Client: The target is molybdopterin synthase subunit MoaD, from Methanomicrobiales.

Target sequence: MKIRYQTYARFVEFFGKEGDIEVIPGTTVQGFLELLTGEDEKKQSLLFDENGTVRRYVIILKNKDRILNEETDSTDLQDGDELIIYPPVSGG

Starting minibinder: SNVDVDKVKNAFEALHALMQLLDELMPDPDRITEEDFRTVERLARMALREPKYRRVVREAVDTMEEGAGGSPKALALVRMLRRLLQ

The two are predicted to dock like this:
């Protein structure tokens, strides 16, 4: 199944503004994000904390609805789902 | 930033524009202009017309406050957005 994604702000240079990834049925939002980073430790550190959980204040929308960072490993994806990934808002 | 608020058609587009504008402004908050404040306020009001985006805006504001570093303009922006979230 094909999952579409968009990123914004400083994530664009690392993950691209938009794209898609073919995934197997049963893939979770967490599984998708792991595919998106691959083995690139820099990309991994942008999305995940030391526990492998999506970093605090990274904001993920699935089909324009907020998916909580603690729910990514239990949120299944469907064919044609769209993910939007915002970085934490930087502060001074 | 060159956000064209007149081209924003719905709450999702407003949320998206808001998130991008905040990312542009917060790294150097001393450069925030009065026009930037007005644009942030307008985008936030439009995004908050959709109740499901209230949490997203609140999360962004929480991040901004943690990163404000005592900047008066960053804190003023945080206060304005928290007022809209009430």
């Amino acid at each position: 199944m094909k999952i579409r994604y968009q990123t914004y702000a400083r994530f664009v240079e690392f993950f691209g503004k938009e794209g898609d990834i073919e995934v197997i049925p049963g893939t979770t939002v967490q599984g998708f994000l792991e595919l998106l980073t691959g083995e690139d430790e820099k990309k991994q550190s942008l999305l995940f904390d030391e526990n492998g959980t999506v970093r605090r204040y990274v904001i993920i929308l699935k089909n324009k609805d907020r998916i909580l960072n603690e729910e990514t490993d239990s949120t299944d994806l469907q064919d044609g789902d769209e993910l939007i990934i915002y970085p934490p808002v930087s502060g001074g | 930033s060159n956000v064209d608020v007149d081209k924003v058609k719905n709450a999702f587009e407003a949320l998206h524009a808001l998130m991008q504008l905040l990312d542009e402004l917060m790294p150097d908050p001393d450069r925030i202009t009065e026009e930037d404040f007005r644009t942030v306020e307008r985008l936030a009001r439009m995004a908050l017309r959709e109740p499901k985006y209230r949490r997203v805006v609140r999360e962004a504001v929480d991040t901004m406050e943690e990163g404000a570093g005592g900047s008066p303009k960053a804190l003023a922006l945080v206060r304005m957005l928290r007022r809209l979230l009430q």

Consultant: Every structure and every shift in binding here is a prediction, not a measurement.

Client: What is the verdict on A60T with T63H in the binder: tighter, looser or the same?

Consultant: About the same predicted binding, so the starting design remains the current lead. Both changes sit in helix 3. T60 rests against target V89, which alanine only grazes. H63 keeps threonine's contacts with target Y57, P88 and V89 and adds a hydrogen bond to the V89 backbone. The extra contacts bring no clear benefit.

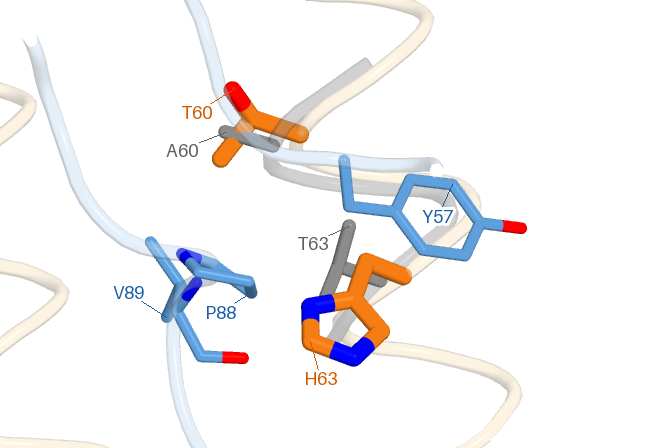
T63H and A60T beside target Y57, P88 and V89, with old side chains gray, new ones orange and target residues blue. These views use one predicted model apiece and draw its polar contacts as dashes; a bond that most other predictions lack is treated as absent in the text.

Client: Might the K52W variant bind more poorly?

Consultant: Yes, far poorer binding is expected. Binder K52, in helix 3, forms a salt bridge with target D65. Tryptophan cannot supply that positive charge, which may explain the loss, though its own placement is too uncertain to describe.

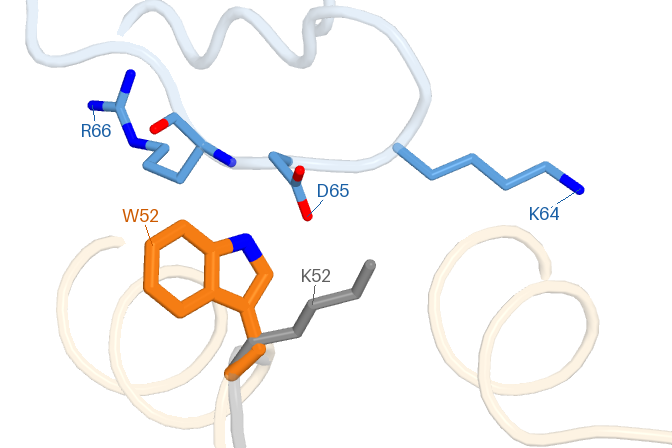
K52W laid onto the earlier design's pose, near target K64, D65 and R66.

Client: Does D23N outperform the current lead?

Consultant: Yes, it is predicted to, and it becomes the current lead. In helix 1, asparagine keeps aspartate's contact with target A9 but gives up the salt bridge to target R10. Binder L22 gains contact with target V89, while binder M26 loses a backbone hydrogen bond to target G92. A neutral residue may suit this spot better, but the contacts don't settle why.

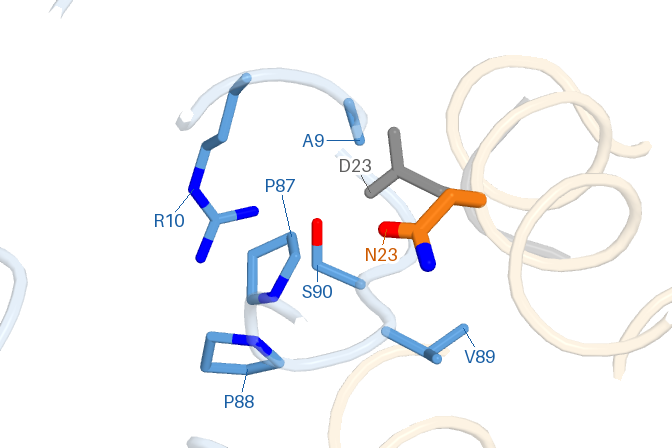
D23N among target A9, R10 and P87 through S90.

Client: Suppose I introduce F12W and D62W. What happens to binding?

Consultant: Predicted binding decreases, so neither is kept. In helix 1, W12 retains phenylalanine's contacts with target K64 and I84 and also reaches target L61. Position 62, in helix 3, only brushes target Y57 either way. Binder L22 loses contact with target V89, so the added bulk may disturb the fit, but neither change can be singled out.

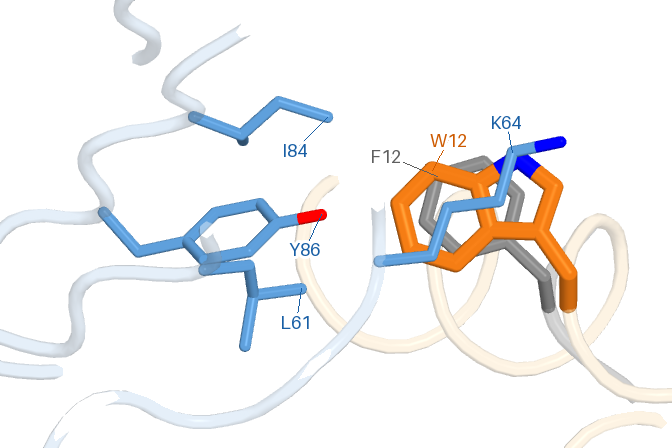
F12W beside target L61, K64, I84 and Y86.

Client: Could E59L with E66D weaken the interaction?

Consultant: Yes, it likely weakens it greatly. In helix 3, L59 trades glutamate's salt bridge with target R66 for packing against target Y57 and I59. The shorter D66 still touches Y57 and adds a hydrogen bond to it, while binder R55 loses contact with target L68. The missing charge pair is a plausible cause, though the changes come together.

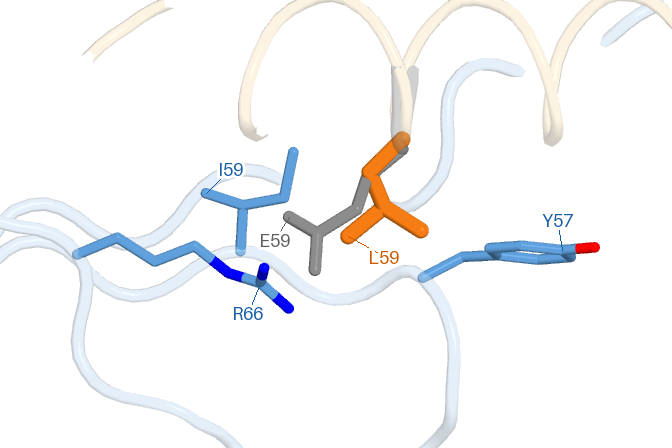
E59L with target Y57, I59 and R66.

Client: So if I introduce N23Y, does binding go down?

Consultant: No, it holds steady in the predictions, and N23 stays. Asparagine touches target A9, whereas tyrosine also reaches target Y86, P87 and V89 and hydrogen-bonds to the P87 backbone. Losses elsewhere, including binder H16's hydrogen bond to target Y86, may offset those gains.

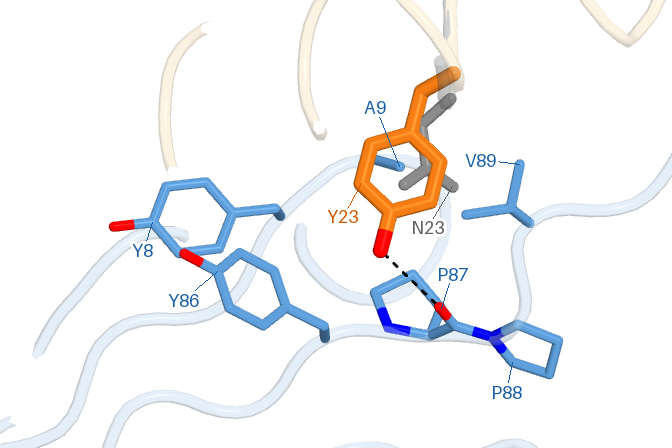
N23Y near target A9, Y86, P87 and V89.

Client: Tighter, looser or the same with P27E?

Consultant: About the same, as modelled, so proline stays. This binder loop position lies at the rim of the interface. Proline skims target S90 and G92, and glutamate hardly reaches target R10, so neither seems to contribute much.

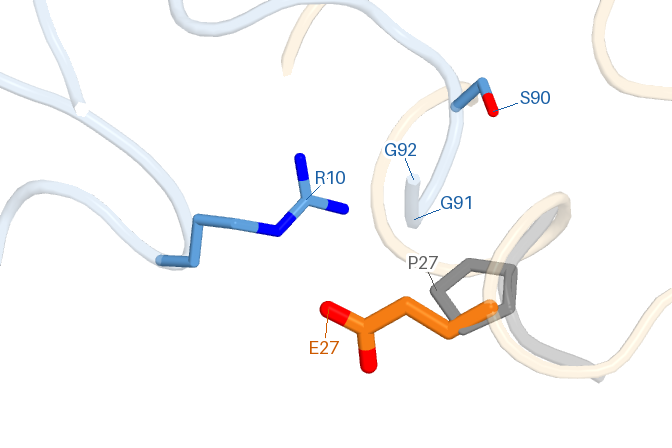
P27E near target R10 and S90 through G92.

Client: Would you expect T63S to bind more poorly?

Consultant: No, it is expected to bind better, and it becomes the current lead. Serine lacks threonine's methyl group and loses contact with target P88, but still touches target Y57 and V89. Both S63 and the backbone of binder M64 now hydrogen-bond to the V89 backbone. The smaller side chain may let helix 3 settle against this target loop.

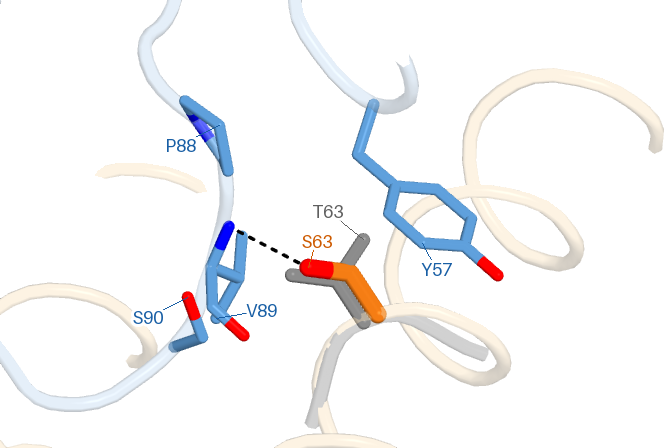
T63S beside target Y57, P88, V89 and S90.

Client: Does Q20D beat the current lead?

Consultant: No, it is predicted to underperform. Glutamine in helix 1 lies against target Y8, while the shorter, charged aspartate scarcely reaches target Y8 or A9. Binder M64 also loses its backbone hydrogen bond to target V89. Binder L22 and N23 gain contact with V89, apparently without making up the difference.

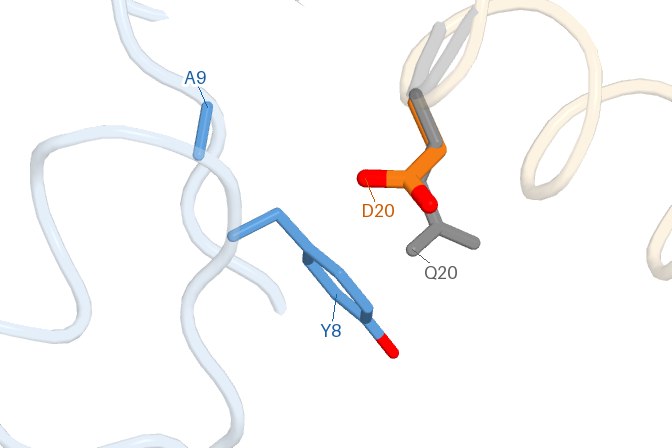
Q20D next to target Y8 and A9.

Client: What happens if I combine N23F and S63W?

Consultant: Computed binding falls sharply. F23 extends beyond asparagine's contact with target A9 to target Y8, Y86, P87 and V89. W63 touches target Y57, P88 and V89, but the hydrogen bonds from binder positions 63 and 64 to V89 disappear. Added packing may be a poor substitute for those bonds, although neither change is tested alone.

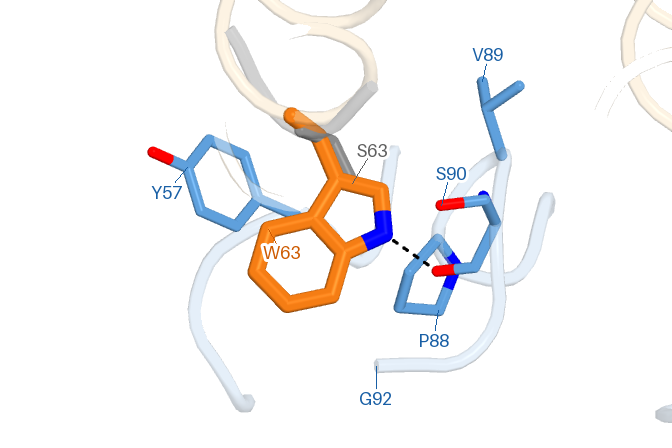
S63W among target Y57, P88, V89, S90 and G92.

Client: Could F12L with G67S weaken binding?

Consultant: Unlikely; the pair is predicted to strengthen it, and both join the current lead. L12 keeps phenylalanine's contact with target K64 but not I84. In helix 3, glycine barely meets target S90, whereas S67 rests against it and hydrogen-bonds to the target G91 backbone. Along helix 1, binder L15 gains target Y86, binder H16 gains target I84, and binder Q20 leaves target Y8 and bonds to the target A9 backbone. Either change, or both, could be responsible.

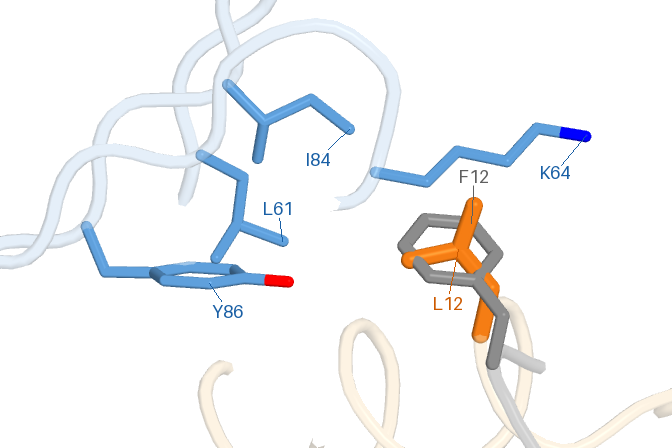
F12L beside target L61, K64, I84 and Y86.

Client: If I introduce K52E, does binding go down?

Consultant: Yes, predicted binding drops, so lysine stays. Its salt bridge with target D65 gives way to two neighbouring negative charges, which probably repel. Together with K52W, this suggests that the positive charge matters.

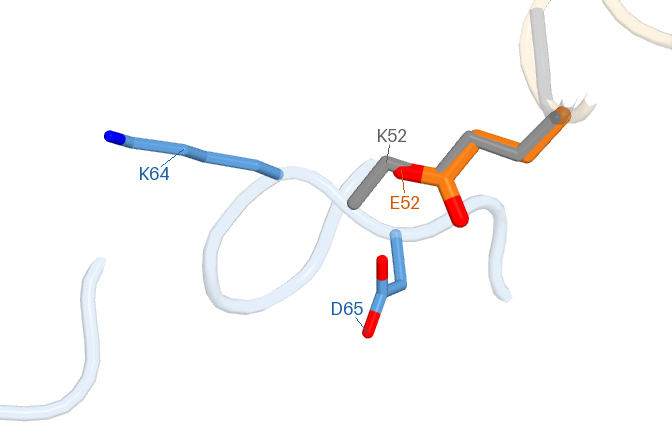
K52E near target K64 and D65.

Client: What is your verdict on P27D?

Consultant: Much the same computed binding, so the current lead stands. Like proline, aspartate only grazes the target's tail around S90 and G91. As with glutamate, an acid in this binder loop finds no firm partner.

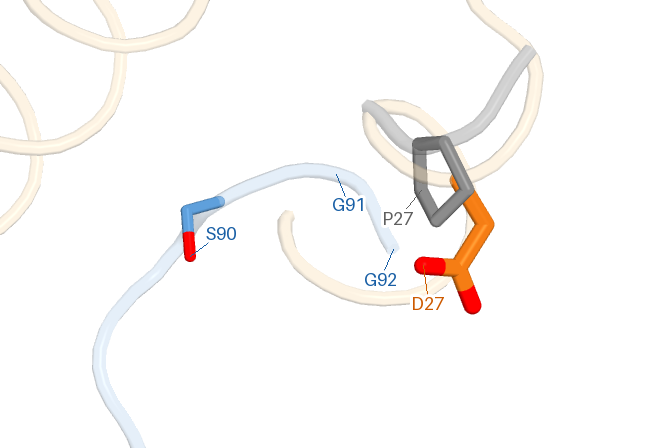
P27D alongside target S90, G91 and G92.

Client: Might H16I with R55Y bind more poorly?

Consultant: Yes, much poorer binding is expected. In helix 1, histidine hydrogen-bonds to target Y8 and Y86 and touches target I84. Isoleucine keeps contact with Y8 and has a backbone hydrogen bond to Y86, but its side chain cannot form such bonds. Binder L15 and Q20 also lose their contacts with target Y86 and A9, respectively. In helix 3, Y55 keeps arginine's contact with target L68 and removes a positive charge near target R66. That looks harmless, so I suspect H16I, but the pair doesn't isolate it.

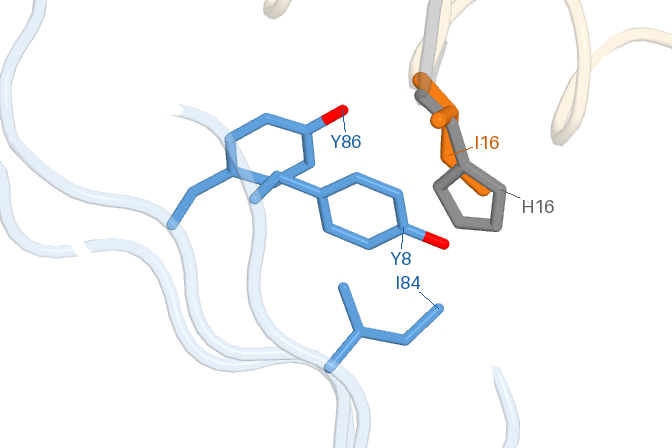
H16I with target Y8, I84 and Y86.

Client: Does L22R with Y53F outperform the current lead?

Consultant: No, it underperforms in the predictions. In helix 1, R22 keeps leucine's contact with target V89 and adds a hydrogen bond to the target P87 backbone. In helix 3, F53 lacks the hydroxyl that bonds tyrosine to the target K64 backbone. Binder S67 also loses its packing against target S90. Either the missing hydroxyl or a charge beside nonpolar V89 could be costly.

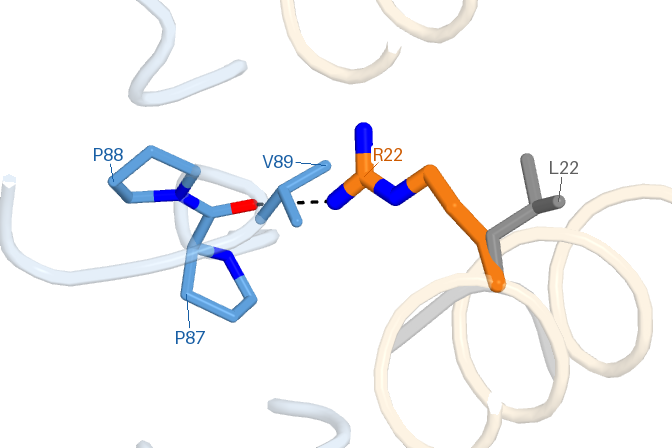
L22R beside target P87, P88 and V89.

Client: Say I introduce K52R. What happens to binding?

Consultant: It is expected to stay put, and K52 is retained. Arginine preserves the salt bridge with target D65, which suggests that either positive side chain serves here.

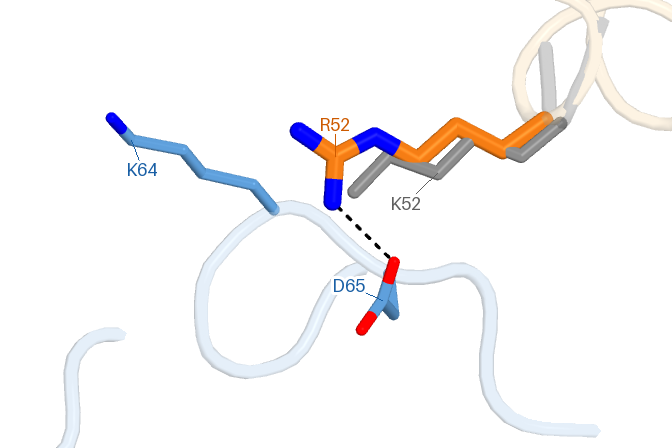
K52R near target K64 and D65.

Client: Which design comes out best overall?

Consultant: The one carrying F12L, D23N, T63S and G67S. It is predicted to bind far better than the start, and its interface is modelled with confidence.

Final sequence: SNVDVDKVKNALEALHALMQLLNELMPDPDRITEEDFRTVERLARMALREPKYRRVVREAVDSMEESAGGSPKALALVRMLRRLLQ

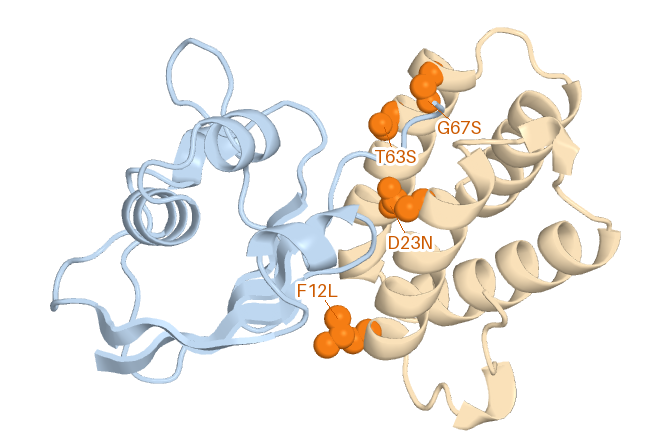
The final complex, with the target pale blue, the binder pale orange and side chains that differ from the start as orange spheres.

Client: What does this target want from a binder?

Consultant: The predictions favor an interface carried by helices 1 and 3. On helix 1, they favor a neutral residue at 23 near target A9, glutamine over aspartate at 20, and probably histidine at 16 to bond with target Y8 and Y86. Nonpolar binder L15 and M19 cover target Y86, while binder L22 and M26 meet target V89.

On helix 3, they favor a positive charge at 52 facing target D65 and a small hydroxyl side chain at 63 for the target V89 backbone. Serine at 67 is favored together with leucine at 12. Binder E59 and E66, paired with target R66 and R56, and the hydroxyl of binder Y53 look worth keeping, though that evidence comes from paired changes.

The predictions argue against aspartate at binder 20 or 23 and against losing the positive charge at 52. Large aromatic replacements bring no predicted gain in these variants, even where they touch more of the target.